Mutating a nanobody against a helix-turn-helix protein

The target, a helix-turn-helix protein from Alphaproteobacteria, had this sequence: MDNEPWQRRAKAAGLSQKMLAEMTGRPVNTISRQIRGEHGAVPLHLIAVITAWELMGEEQRDEWRRLLAREAARQDAAG

The starting nanobody had this sequence: QVQLQESGGGLVQAGGSLRLSCAASAAISSSNPMGWYRQAPGKERAAAAAALSESLTVAADSVKGRFTISRDNAKNTVYLQMNSLKPEDTAVYYCAALSLSGSSPVYWGQGTQVTVSS

The two are predicted to dock like this:
């Protein structure tokens, strides 16, 4: 109940739930429930991604998105 | 499975320096950001610095200019050079690798204690 409002922090930093789902490999509906604290404390891996994203400016965030795209392309090519 | 092992922590007087090292047991993909997180007593673990590449790095405002993260992909190692240390920097420092594949979203080290005395 006294959780940091992590949903508010992610939204303020421009980190969408869709992006969090991509970064963590979790379904978006799971991210939505976890970040709202519906099952207690927000998982540590979400805190880790959110706090790292907060440090980044637009250039670093664009690079992180490019890394995600490269990894996704690598996994598709394995098919 | 990647295992991360931190070293370099300890007790230091305010104004001093420490260099933390984090060795990975296997090569970390260049697509995986790596970072140093810290957790002070009674606080949430939070990112202090992160490296997206050997040249693209960020640091929290509270440590900017004092802490420098670097990574050496050939050695599977990330470093945190901590200068001008303050008592407020006292925390357990954790190395982390942020997976982009999603099966294991964060790999964590066991942590190393940094204590800055006034």
């Amino acid at each position: 109940m006294d959780n940091e409002p992590w949903q508010r922090r992610a939204k303020a930093a421009g980190l969408s739930q869709k992006m969090l789902a991509e970064m963590t490999g979790r379904p978006v509906n799971t991210i939505s429930r976890q970040i709202r604290g519906e099952h207690g404390a927000v998982p540590l891996h979400l805190i880790a991604v959110i706090t790292a994203w907060e440090l980044m400016g637009e250039e670093q965030r664009d690079e992180w998105r490019r890394l995600l795209a490269r990894e996704a392309a690598r996994q598709d090519a394995a098919g | 499975q990647v295992q991360l092992q931190e070293s370099g922590g300890g007790l230091v007087q305010a104004g001093g320096s420490l260099r933390l090292s984090c060795a990975a047991s296997a090569a970390i993909s260049s697509s995986n950001p790596m970072g140093w997180y810290r957790q002070a007593p009674g606080k949430e673990r939070a990112a202090a610095a992160a490296a997206l590449s050997e040249s693209l790095t960020v640091a929290a405002d509270s440590v900017k200019g004092r802490f420098t993260i670097s990574r050496d992909n050939a050695k599977n190692t990330v470093y945190l050079q901590m200068n001008s240390l303050k008592p407020e920097d006292t925390a357990v420092y954790y190395c982390a690798a942020l997976s982009l594949s999603g099966s294991s979203p964060v790999y964590w080290g066991q942590g190393t204690q940094v204590t800055v005395s006034s």

The site was mostly helical, centered on target residues L44 to L68, with M23 to R26 alongside. The binder's framework lay against target L44, A48, T51 and L55, its CDR2 against M56 to W64, and its CDR3 against H45, W64 and their neighbors. Numbering is sequential along each chain, not by an antibody scheme, and every mutation is in the binder. Nothing was measured: all structures and outcomes here came from computational prediction.

The first variant, L52→I in CDR2, was predicted to underperform the starting design, which remained the running best. Both side chains rested against target M56, Q60, E63 and W64, so the contacts did not explain the loss. Isoleucine branches closer to the backbone and may have fitted less comfortably.

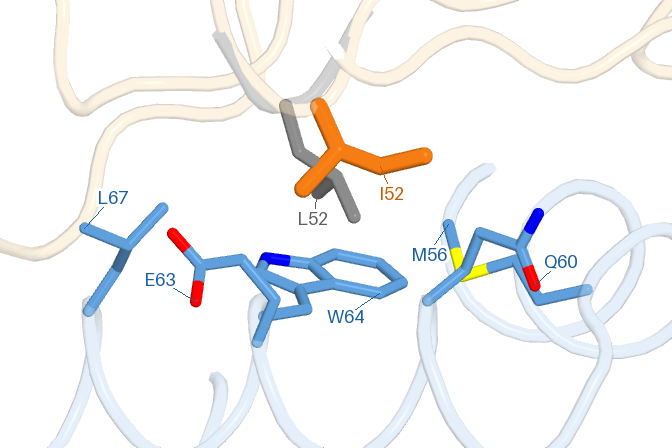
L52→I beside target M56, Q60, E63 and W64, with the old side chain gray, the new one orange and target residues blue. Throughout, dashed lines are the polar contacts of just the one model drawn; the text goes by what most predictions agree on, which may be fewer bonds.

With S99→P installed in CDR3, the model gave a superior binder, and the mutation was kept. Serine had only grazed target M23, whereas proline packed against M23 and V49 and made a backbone hydrogen bond to W64. Its nonpolar ring suited those neighbors and may have stiffened the loop, although binder G102 and P105 gave up some contacts.

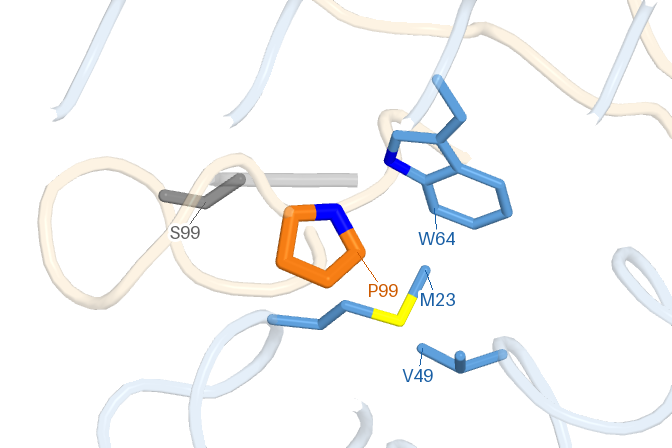
S99→P with target M23, V49 and W64.

For P33→G in CDR1, the modelled interface was far worse than that of the running best. Proline had leaned on target W64 and L67, while glycine, having no side chain, made no lasting contact. Binder A46, A47 and L52 also lost some packing. Leaving this hydrophobic patch uncovered probably contributed.

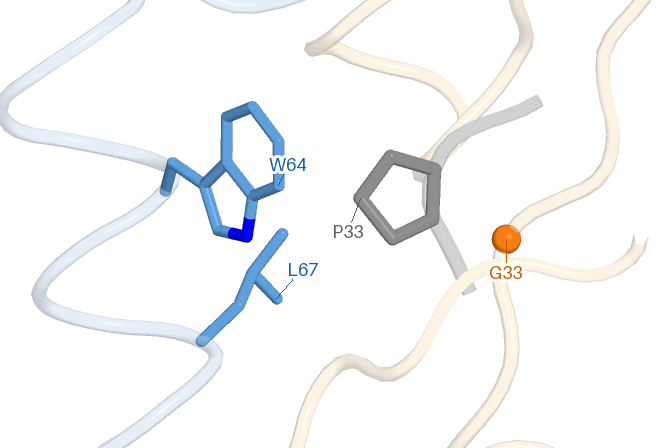
P33→G with target W64 and L67.

Once L52→R was introduced, the predicted interaction weakened greatly. Leucine had nestled among target M56, Q60, E63 and W64, but the arginine variant could not be placed reliably, so its contacts were unknown. A long, charged side chain may have been hard to accommodate here, even with the acidic E63 nearby.

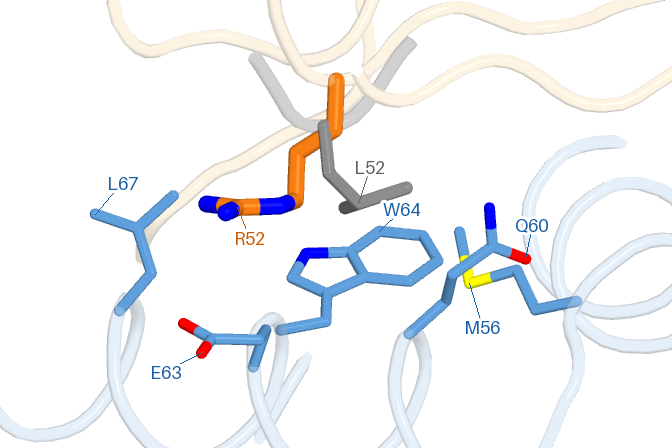
L52→R with target M56, Q60, E63 and W64.

With G102→P in CDR3, the target was expected to be held more tightly, and this variant became the running best. Glycine had brushed target E22 through G25, whereas proline settled against G25 in a target loop. Proline restricts the backbone, so it may have held CDR3 in a suitable shape while adding a little packing surface.

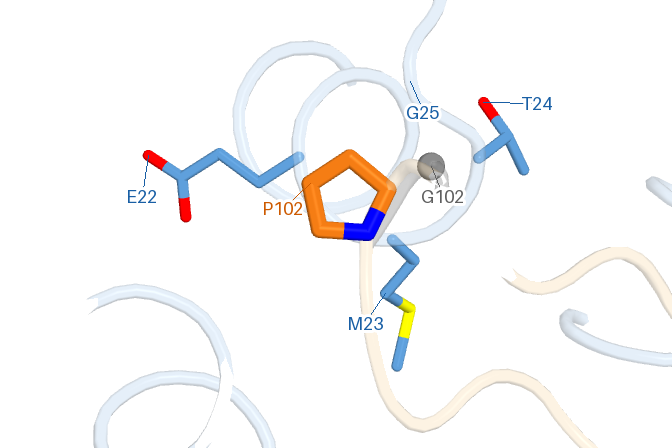
G102→P with target E22, M23, T24 and G25.

The P33→L variant's predicted binding outperformed the running best, so leucine joined the two new prolines. Old and new residues both touched target W64, and the contact changes lay elsewhere. Binder L100 traded target E71 for W64 and L68, and binder P102 gained a backbone hydrogen bond to target R26, while binder P99 lost its V49 packing and W64 hydrogen bond. Leucine may have helped CDR3 settle onto more hydrophobic surface.

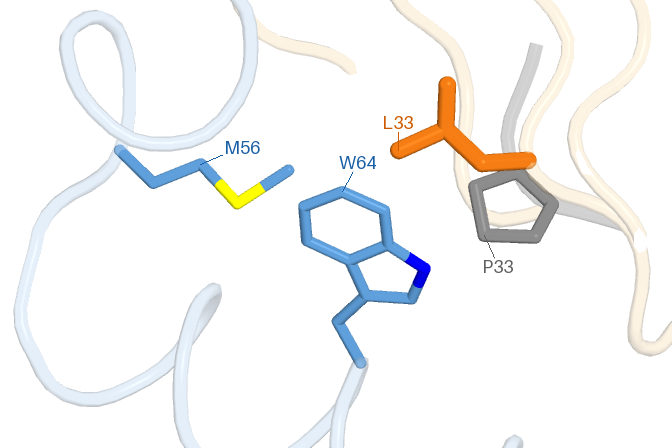
P33→L with target M56 and W64.

With S103→V installed in CDR3, the computed result was an inferior binder. Serine had no persistent contact, and valine merely skimmed target Q75. Binder S101 gained a hydrogen bond to Q75, but binder P102 lost its bond to target R26 and binder P105 left target H45. Valine apparently disturbed the loop without finding much surface to bury.

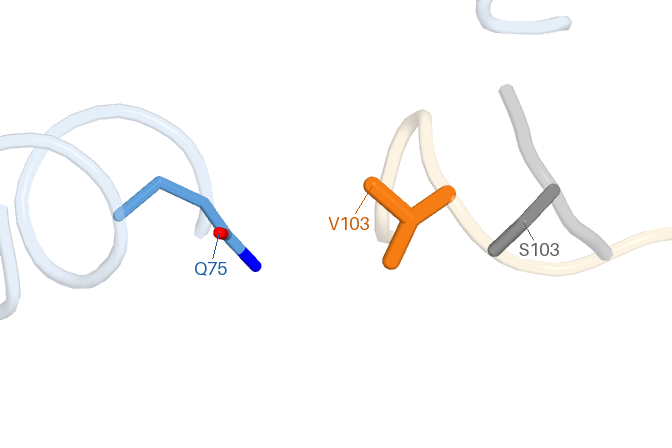
S103→V with target Q75.

The interface predicted for L52→E was far worse than that of the running best. Leucine by then contacted target M56, Q60, W64 and L67, and glutamate retained only L67. The binder shifted, and its framework residues A46 and A47 lost contacts with target T51 and A52, including a hydrogen bond. As with arginine, charge seemed unwelcome in this largely nonpolar spot.

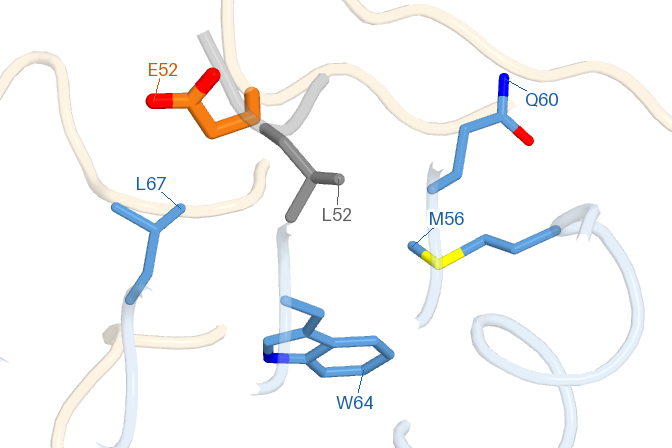
L52→E with target M56, Q60, W64 and L67.

Once L33→F was introduced, the modelled interaction became much weaker. Phenylalanine kept leucine's contact with target W64 and added M56, but binder L100 came off W64 and binder P105 off target H45. The larger ring may have crowded CDR3. Together with the glycine result, this suggested that position 33 needed moderate bulk.

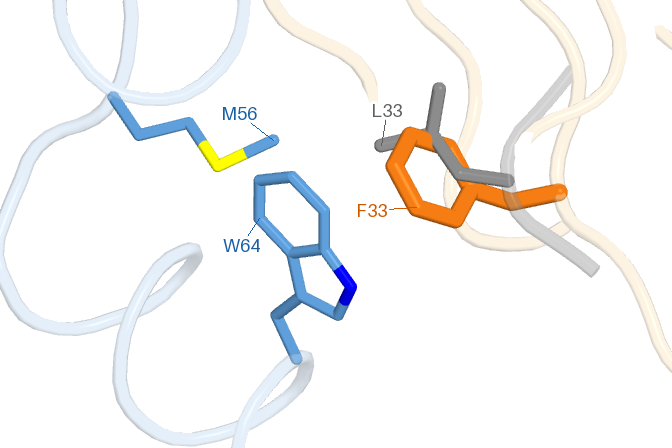
L33→F with target M56 and W64.

With the reversion P102→G, the target was predicted to be held more weakly. Proline's packing on target G25 and hydrogen bond to R26 gave way to glancing contacts with E22, T24 and G25. Despite gains at binder T57 and S101, the binder's L98, L100 and P105 each lost packing, consistent with proline organizing the loop.

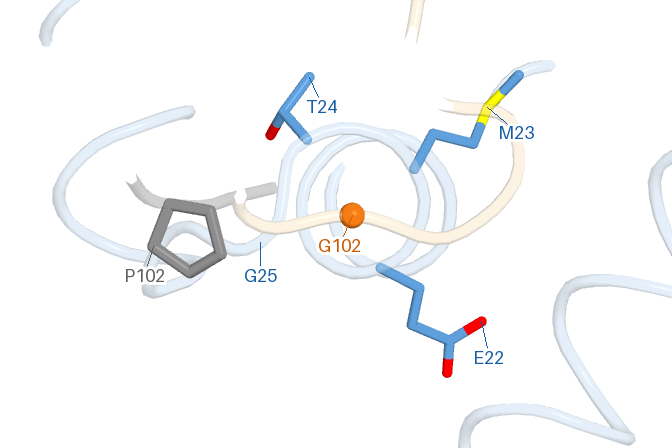
P102→G near target E22 through G25, with the old binder laid onto the new pose.

The S31→D variant, altered in CDR1, underperformed the running best in the prediction. Serine had lightly touched target L67 and E71, and aspartate put a negative charge close to the negative E71. Repulsion was a plausible cause, though the binder's CDR3 also lost its links to target R26 and H45.

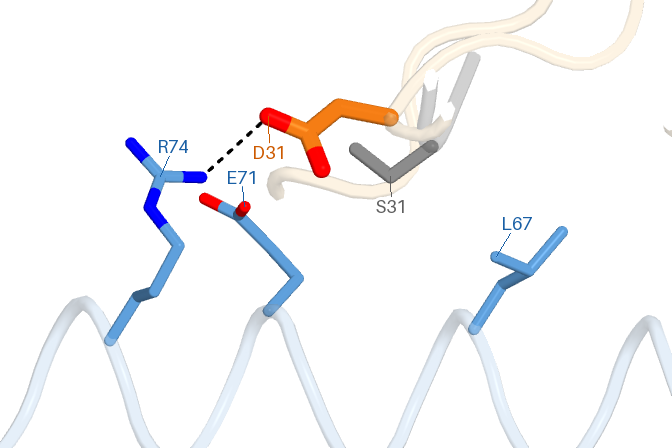
S31→D with target L67, E71 and R74.

With P102→S installed, the binder was expected to be inferior. Serine made a backbone-to-backbone hydrogen bond with target G25, replacing proline's packing there and its bond to R26, and binder P105 lost target H45. The new bond apparently could not make up for the missing ring.

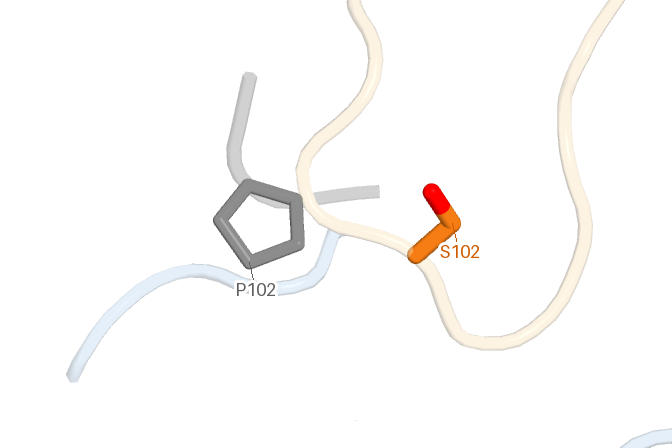
P102→S, with the old binder laid onto the new pose and no target residue near enough to draw.

For L52→F, the computed interface was worse than that of the running best. Phenylalanine preserved leucine's contacts with target M56, Q60 and W64 but not L67, and binder L56 lost target Q60. Like isoleucine, it cost less than the charged residues had, suggesting that nonpolar character mattered and that shape mattered too.

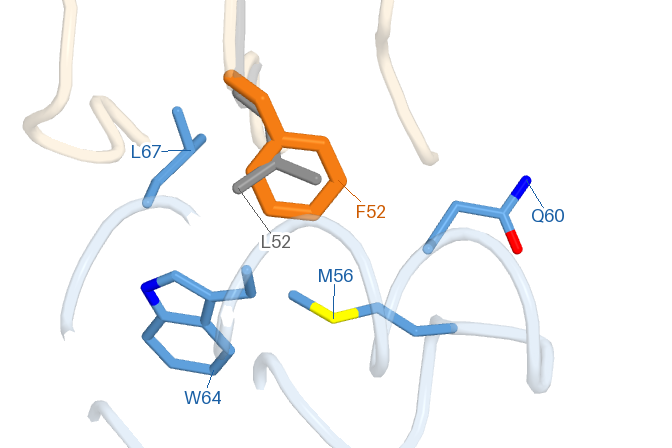
L52→F with target M56, Q60, W64 and L67.

Once S29→F was introduced in CDR1, predicted binding fell sharply. Neither residue made steady contact with the target, so no direct contact explained the result. Binder P99 and S101 gained hydrogen bonds, but binder L100 lost target L68 and binder P102 lost target G25 and R26. The bulky ring may have acted indirectly, by rearranging the binder's loops.

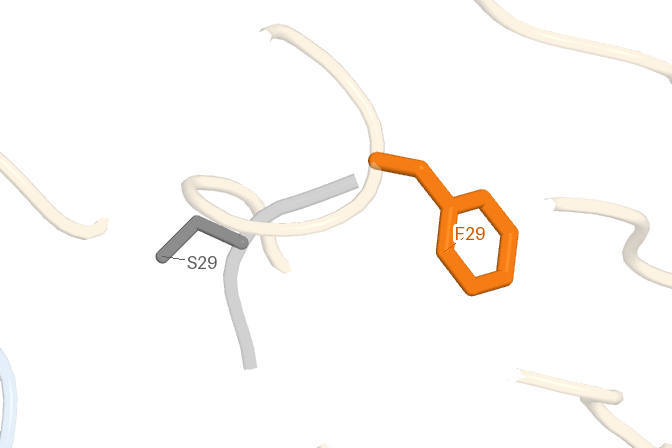
S29→F, with the old binder laid onto the new pose and no target residue close enough to show.

With P102→A, the model had the target held more weakly. Alanine only grazed target T24 and G25, lacking proline's packing and its hydrogen bond to R26. As with the glycine reversion and serine, binder P105 lost target H45, again suggesting that proline's influence extended along the loop.

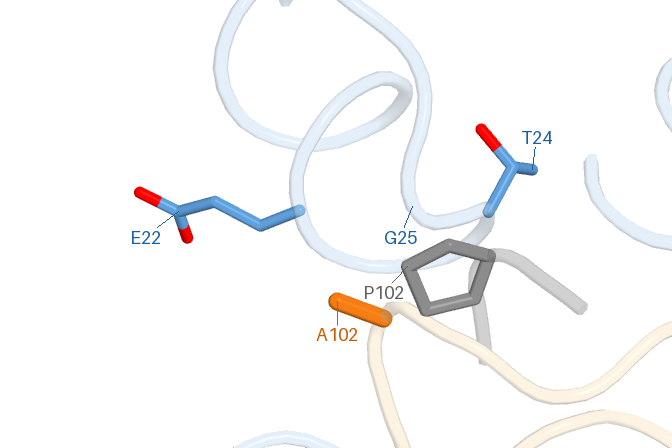
P102→A near target E22, T24 and G25, with the old binder laid onto the new pose.

The L100→W variant, altered in CDR3, was predicted to underperform the running best. Leucine had packed against target V49, W64 and L68, whereas tryptophan found no stable contact, and binder P102 lost target G25. The indole was probably too large for the space leucine had filled.

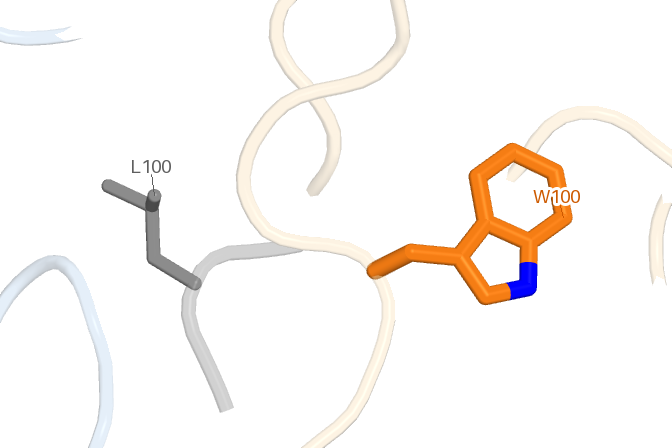
L100→W, with the old binder laid onto the new pose and no target residue within drawing range.

The overall best design carried S99→P, G102→P and P33→L. It was predicted to be far better than the start, with a confidently modelled interface.

Its sequence was: QVQLQESGGGLVQAGGSLRLSCAASAAISSSNLMGWYRQAPGKERAAAAAALSESLTVAADSVKGRFTISRDNAKNTVYLQMNSLKPEDTAVYYCAALPLSPSSPVYWGQGTQVTVSS

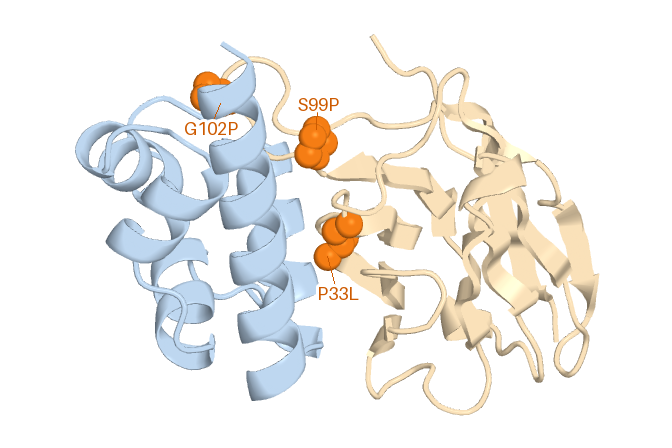
The whole final complex, with the target pale blue, the binder pale orange and the side chains changed by P33→L, S99→P and G102→P as orange spheres.

Against this target, the predictions favored medium-sized nonpolar side chains around its W64. Leucine was the best residue tried at binder positions 33, 52 and 100, which together covered target V49, M56, Q60, W64, L67 and L68. They also favored proline at binder 102, against target G25 and R26, and at 99, although P99 had no clear contact in the final complex. Binder Y37, E44 to A47, L56, V58, L98, P105, V106 and W108 carried the rest of the interface but were never mutated, so their preferences remained untested.

The predictions disfavored either charge at binder 52, a negative charge at 31 near target E71, glycine at 33, and aromatic rings at 33, 52 and 100. They also disfavored added hydrophobic bulk at 29 and 103, where the original serines made no steady contact with the target.